# A minibinder for a Fulvivirga glycosyltransferase

A leucine in a loop of this Fulvivirga glycosyltransferase stands out at the binding site, where the binder's second and third helices both lean on it.

Target sequence: MDYSKIIDGSIPVIINNFNRYTSLKTMIEWFWGLKRRQTSIIIIDNASTLPDLLSYYDELSSSSNVQMIRLKKNEGINQILKVSMALGQFDNYIVSDADLIPYDHTPDDIIDKMEEILITYPNINHVGASLEINDLPNHYPLKHKVIDWEQKYWNEKLTPELFIAPVDTTFSMYRKSSLVTALAPSLRLNRPYTFRHVDWYLNPDNLSSEENMIIQCCSDCSTWNTLLRSIIQNKMVSPSQGT

Starting binder: MEDIFDELFELAKKAEQLIEDNPDDEDDDIPDEIIEVLDELIELAEEHFAEIVKFLLDSDDDDDDDKKIIAKGIQQVVMWRIFYLDRRRRRRRR

The structures and binding outcomes here are all predictions, with no laboratory measurement behind them.

That leucine is L183. Residues numbered above 100 belong to the target, and lower numbers to the binder unless stated otherwise. Each mutant is built from and compared with the reference, the best design so far.

## F to W at position 49, V to A at position 53

Q: In helix 2, F49 lies against I164, A165, P166, P185 and S186, and V53 against I164 and P185. What do these changes do to the strength of the complex?

A: They strengthen it in the prediction, and this mutant becomes the reference. The binder shifts, A53 only grazes the target, and W49 reaches L183 and hydrogen-bonds to the backbone of A182, L183 and A184. Tryptophan's ring NH offers a donor that phenylalanine lacks, and the smaller alanine may make room.

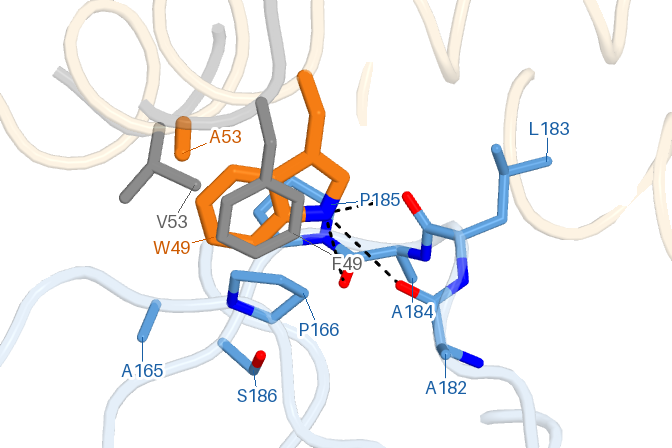
F to W at position 49 and V to A at position 53 near target P166 and A182 to S186, with old side chains gray, new ones orange and target residues blue. Throughout, dashed lines are the polar contacts of just the one model drawn; the text follows the consensus of the predictions, so the two can differ.

## A to G at position 53, K to L at 67, I to L at 74, Q to K at 75

Q: A53 grazes I164 and P185. In helix 3, K67 brushes N123, I74 meets L183 and A184, and Q75 hydrogen-bonds to N125 and the L179 backbone. If I introduce these changes, does binding go down?

A: Yes, predicted binding drops sharply, and the binder finds no reliable placement. Glycine may loosen the helix and lysine may spoil glutamine's bonds, but the causes cannot be separated.

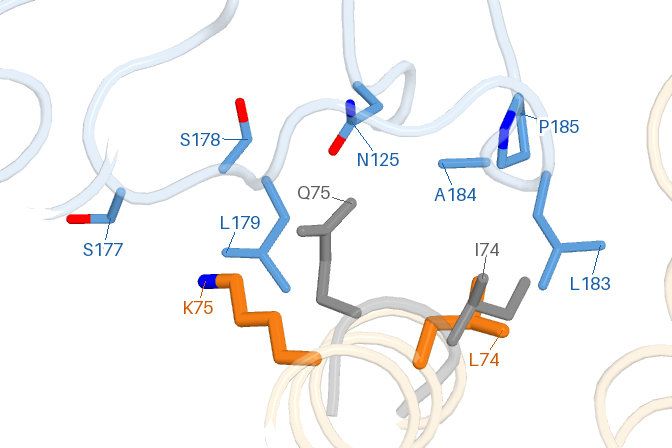
Q to K at position 75 and I to L at position 74, laid onto the reference pose near target N125, L179 and L183.

## L to I at position 56, L to F at position 57

Q: Late in helix 2, L56 touches P185 and bonds through its backbone to N123, while L57 nestles among Y121, I124, L158, I164 and L187. Quick sanity check: gain, loss, or wash?

A: A large predicted loss. F57 keeps the same neighbors, but the binder moves, the bond to N123 disappears and E46 leaves L183. The new shapes may push the helix out of position.

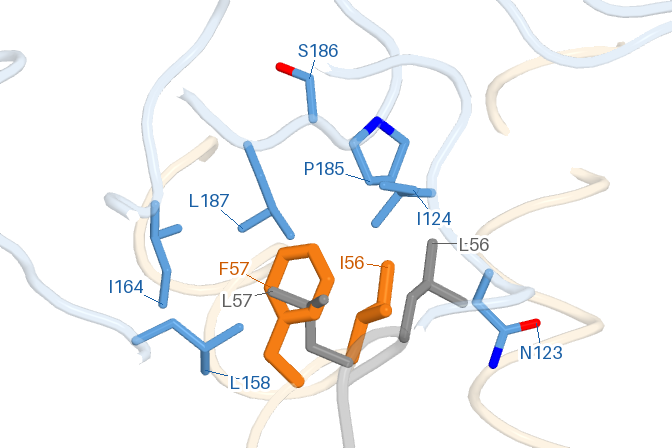
L to F at position 57 and L to I at position 56 near target N123, I124, L158 and P185.

## A to Y at position 71, L to D at position 85

Q: In helix 3, A71 hardly reaches N123, and L85 has no lasting target contact. Could these changes cost the binder some of its grip?

A: No, the modelled grip tightens, and both changes enter the reference. Y71 rests against N123 and N125, plausibly covering surface that alanine leaves bare. D85 makes no stable contact, though it could help indirectly.

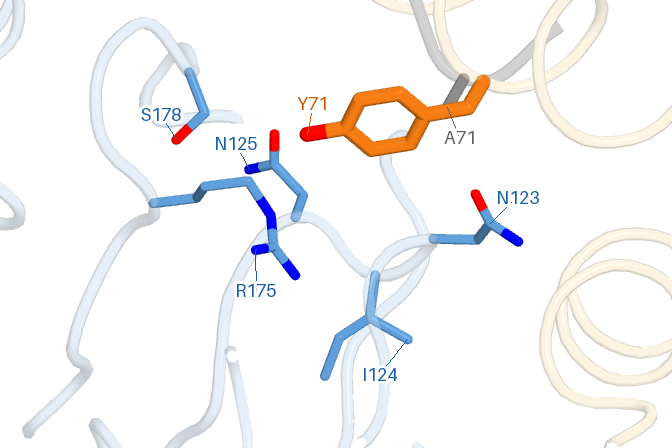
A to Y at position 71 near target N123, I124 and N125.

## F to L at position 9, D to E at 32, V to A at 78, M to I at 79

Q: F9 and D32 have no regular target partners. In helix 3, V78 touches L179, T181 and L183, and M79 touches L179 and the target's M85. Where does this mutant stand?

A: Behind the reference in predicted binding. A78 retains only T181, I79 only L179, and Y71 slips off N123. Shorter side chains may thin the nonpolar contact, though no change is tested alone.

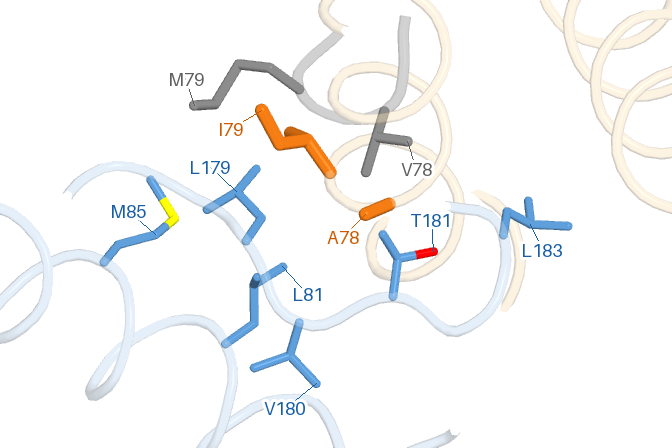
V to A at position 78 and M to I at position 79 near target M85, L179, T181 and L183.

## W to Y at position 49, D to S at position 58

Q: W49 spans I164 to P166 and bonds to the backbone from A182 to A184. D58, in a loop, makes no lasting contact. What do these changes do to the complex?

A: They greatly weaken it, as modelled. Y49 bonds to A165 and S186 instead, giving up I164 and the stretch from A182 to A184. Tyrosine's smaller ring and differently placed donor probably suit this spot less well.

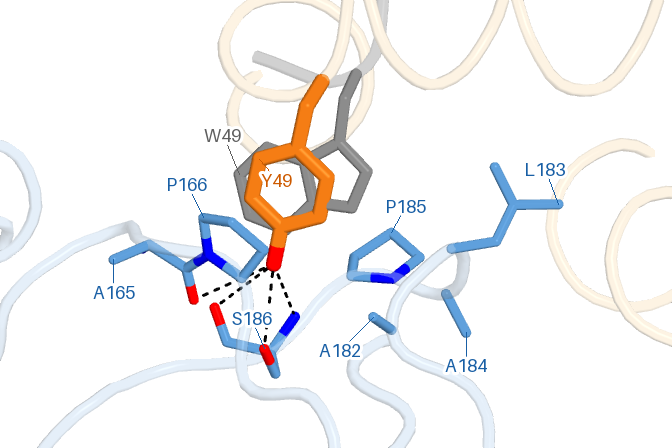
W to Y at position 49 near target A165, L183 and S186.

## A to V at position 45, L to M at position 57

Q: A45, in helix 2, touches L183, and L57 sits in the hydrophobic patch around I124. If I make these changes, does binding go down?

A: Yes, it is predicted to fall steeply. V45 keeps L183, while M57 loses Y121 and L158 and picks up S186; K54 gains contact with E156. These modest rearrangements do not readily explain so large a drop.

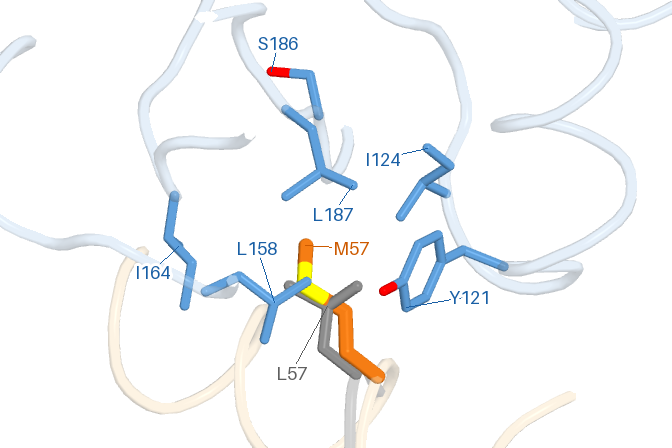
L to M at position 57 near target Y121, I124, L158 and S186.

## W to Y at position 49, V to A at position 78

Q: W49 and V78 both touch L183, from different helices. Gain, loss, or wash?

A: A heavy computed loss. Y49 again turns to A165 and S186, A78 keeps only T181, and A45 also leaves L183. Both tyrosine mutants fare badly, which points toward tryptophan's importance.

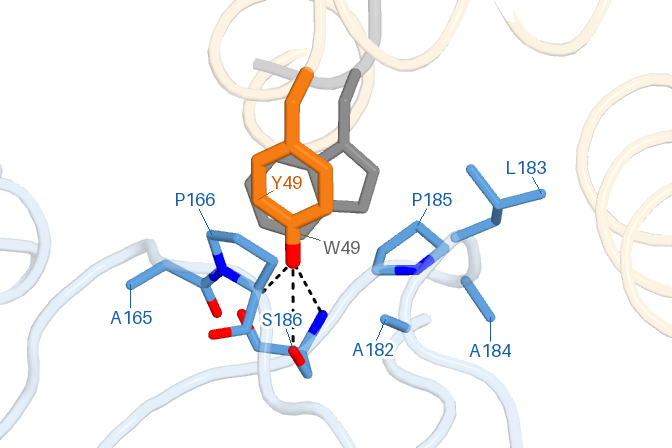
W to Y at position 49 near target P166, L183 and S186.

## Y to F at position 71, Q to K at position 75

Q: Y71 lies against N123 and N125, and Q75 hydrogen-bonds to N125 and the L179 backbone. Could these changes cost some grip?

A: Yes, the predicted grip loosens greatly. F71 trades N123 for P185, K75 touches L179 without those bonds, and A45 and V78 lose L183. This asparagine-rich edge probably prefers neutral groups that can both donate and accept hydrogen bonds.

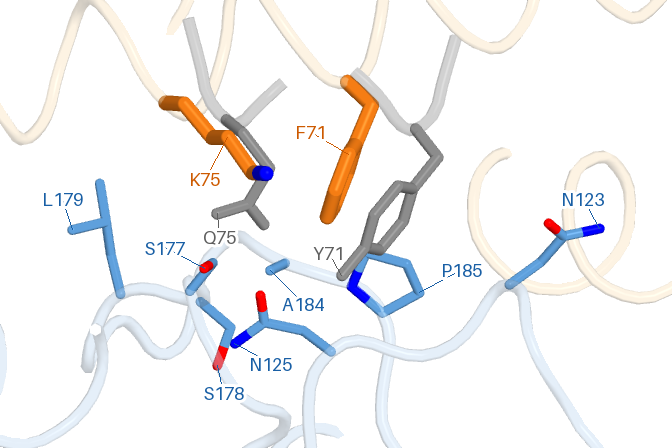
Y to F at position 71 and Q to K at position 75 near target N123, N125 and L179.

## A to G at position 45, L to I at position 57

Q: A45 meets L183, while L57 reaches across from Y121 to L187. Where does this mutant stand relative to the reference?

A: Behind it, by prediction. G45 scarcely reaches L183, I57 keeps only I124, and I42 and E46 lose L183. Removing a methyl group and branching closer to the backbone may leave both patches underfilled.

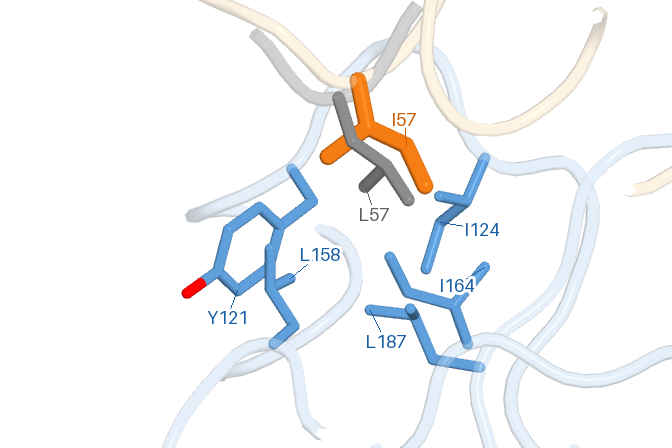
L to I at position 57 near target Y121, I124, L158 and L187.

## I to F at position 42, V to I at position 78

Q: I42, in helix 2, and V78 flank L183. What does enlarging both do to the complex?

A: It weakens the modelled complex considerably. F42 still touches L183, but the binder shifts, I78 and E46 lose that leucine, and Q75 loses its bond to L179. Crowding is a plausible cause.

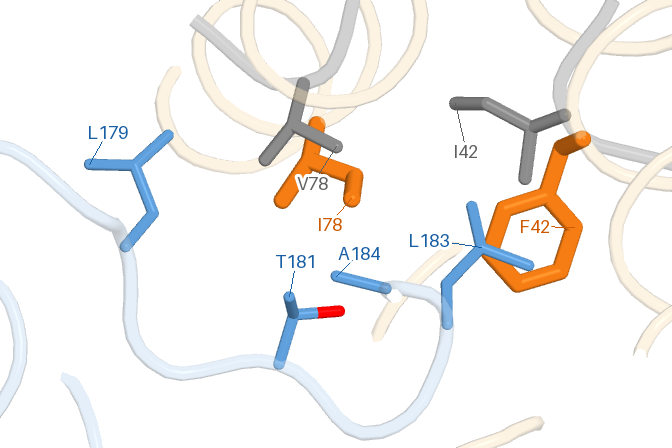
V to I at position 78 and I to F at position 42 near target L179, T181 and L183.

## A to V at position 45, E to F at position 46

Q: A45 and E46 both lean on L183 from helix 2. If I introduce these changes, does binding go down?

A: No, predicted binding holds about steady, and the reference stays. Both new residues touch L183 and F46 adds A182, but W49 loses its side-chain contact with L183 and its bond to A184. Gains and losses may cancel.

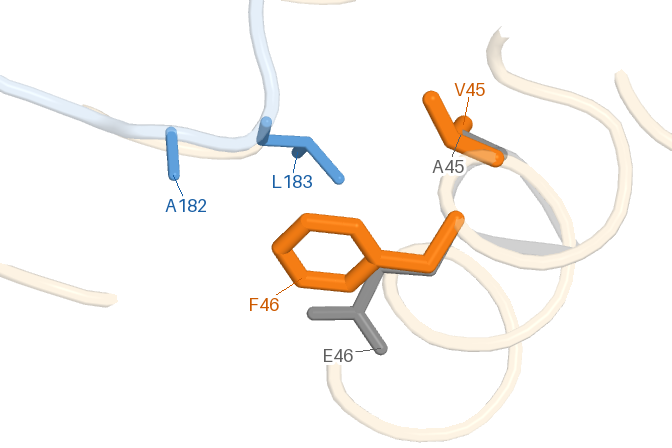
E to F at position 46 and A to V at position 45 beside target A182 and L183.

## I to R at position 42, L to W at 57, K to Q at 67, M to W at 79

Q: I42 touches L183, L57 occupies the I124 patch, K67 brushes N123, and M79 meets L179 and the target's M85. Gain, loss, or wash?

A: A severe predicted loss, with no dependable binding arrangement. A charge beside L183 or bulky rings in place of slimmer chains could each be responsible.

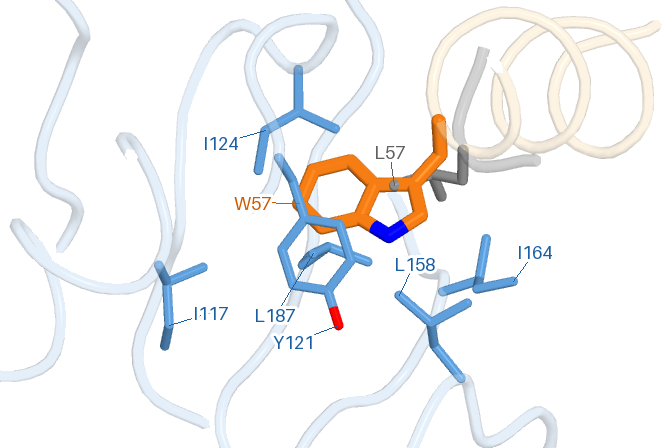
L to W at position 57, laid onto the reference pose near target Y121, I124 and L158.

## W to R at position 49, R to E at position 89

Q: W49 sits between P166 and the L183 loop, and R89, in helix 3, hydrogen-bonds to the target's N78. Could these changes cost some grip?

A: Yes, the computed grip loosens drastically, leaving the binder's placement uncertain. Arginine likely suits tryptophan's mostly nonpolar surroundings poorly, though reversing the charge at 89 may contribute.

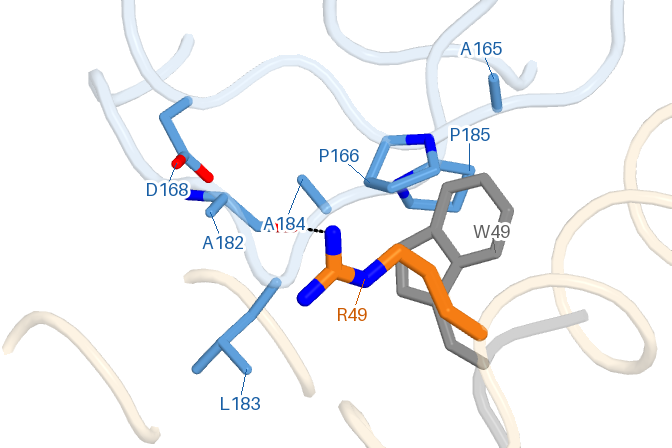
W to R at position 49 near target P166, L183 and P185.

## A to I at position 50, L to M at 57, S to G at 59, D to L at 61

Q: L57 occupies the I124 patch, while A50 in helix 2 and the loop residues S59 and D61 have no stable target contacts. Where does this mutant stand?

A: Ahead in predicted binding, so it becomes the reference. I50 reaches E156 and I164, M57 touches I124 and L187, and L61 grazes N123. The backbones of M57 and G59 hydrogen-bond to N123, and Y71 bonds to that residue's backbone. Glycine's flexibility may let the loop approach. Methionine also appears in a much weaker mutant, so its value probably depends on the accompanying changes.

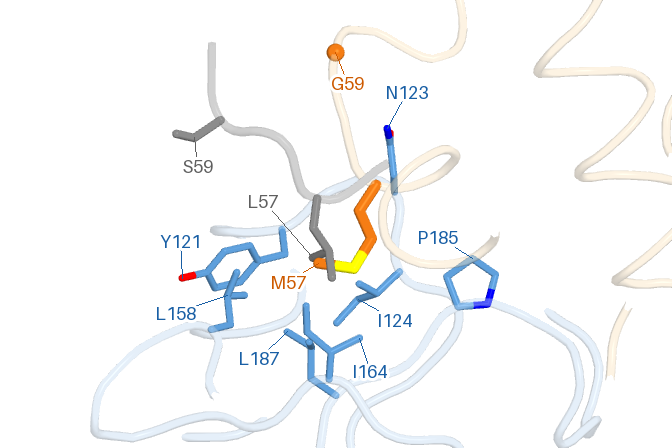
L to M at position 57 and S to G at position 59 near target N123, I124 and L187.

## I to T at position 42, V to A at position 78

Q: I42 and V78 both touch L183 in this reference. What does shrinking them do to the complex?

A: Nothing notable is predicted, and the reference stays. T42 keeps L183, A78 meets L179 and T181 instead, and M79 loses the target's M85. Alanine is tolerated here, so it may not be the main cause of the earlier losses.

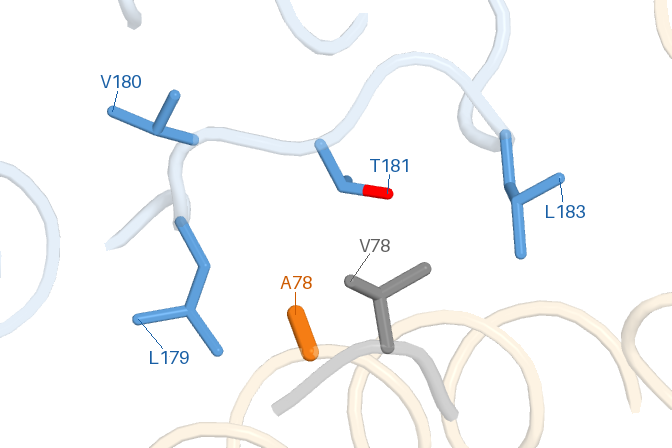
V to A at position 78 near target L179, T181 and L183.

## What this target wants from a binder

The best design carries W49, I50, A53, M57, G59, L61, Y71 and D85. It is predicted to bind far better than the start, with a confidently modelled interface.

Final binder: MEDIFDELFELAKKAEQLIEDNPDDEDDDIPDEIIEVLDELIELAEEHWIEIAKFLMDGDLDDDDDKKIIYKGIQQVVMWRIFYDDRRRRRRRR

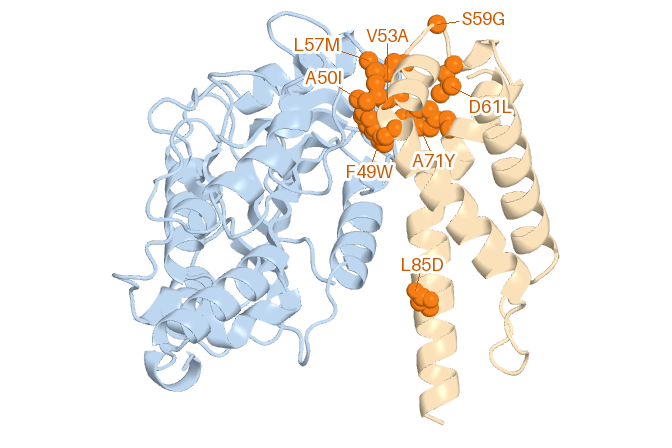
The final complex, with the target pale blue, the binder pale orange and side chains that differ from the start as orange spheres.

The predictions favor tryptophan at 49, combining nonpolar contact with hydrogen bonds to the L183 loop, alongside small A53 and aliphatic I50. Position 57 suits leucine or, in the right company, methionine. Around N123 and N125, they favor Y71, Q75 and backbone bonds from 56, 57 and 59. Modest side chains at 42, 45, 74 and 78 surround L183, while M79 covers L179 and K54 forms a salt bridge with E156.

They disfavor tyrosine or arginine at 49, aromatics or isoleucine at 57, lysine at 75, helix glycines at 45 or 53, and enlarging 42 and 78 together. Every mutant combines changes, so these preferences for individual positions remain inferences.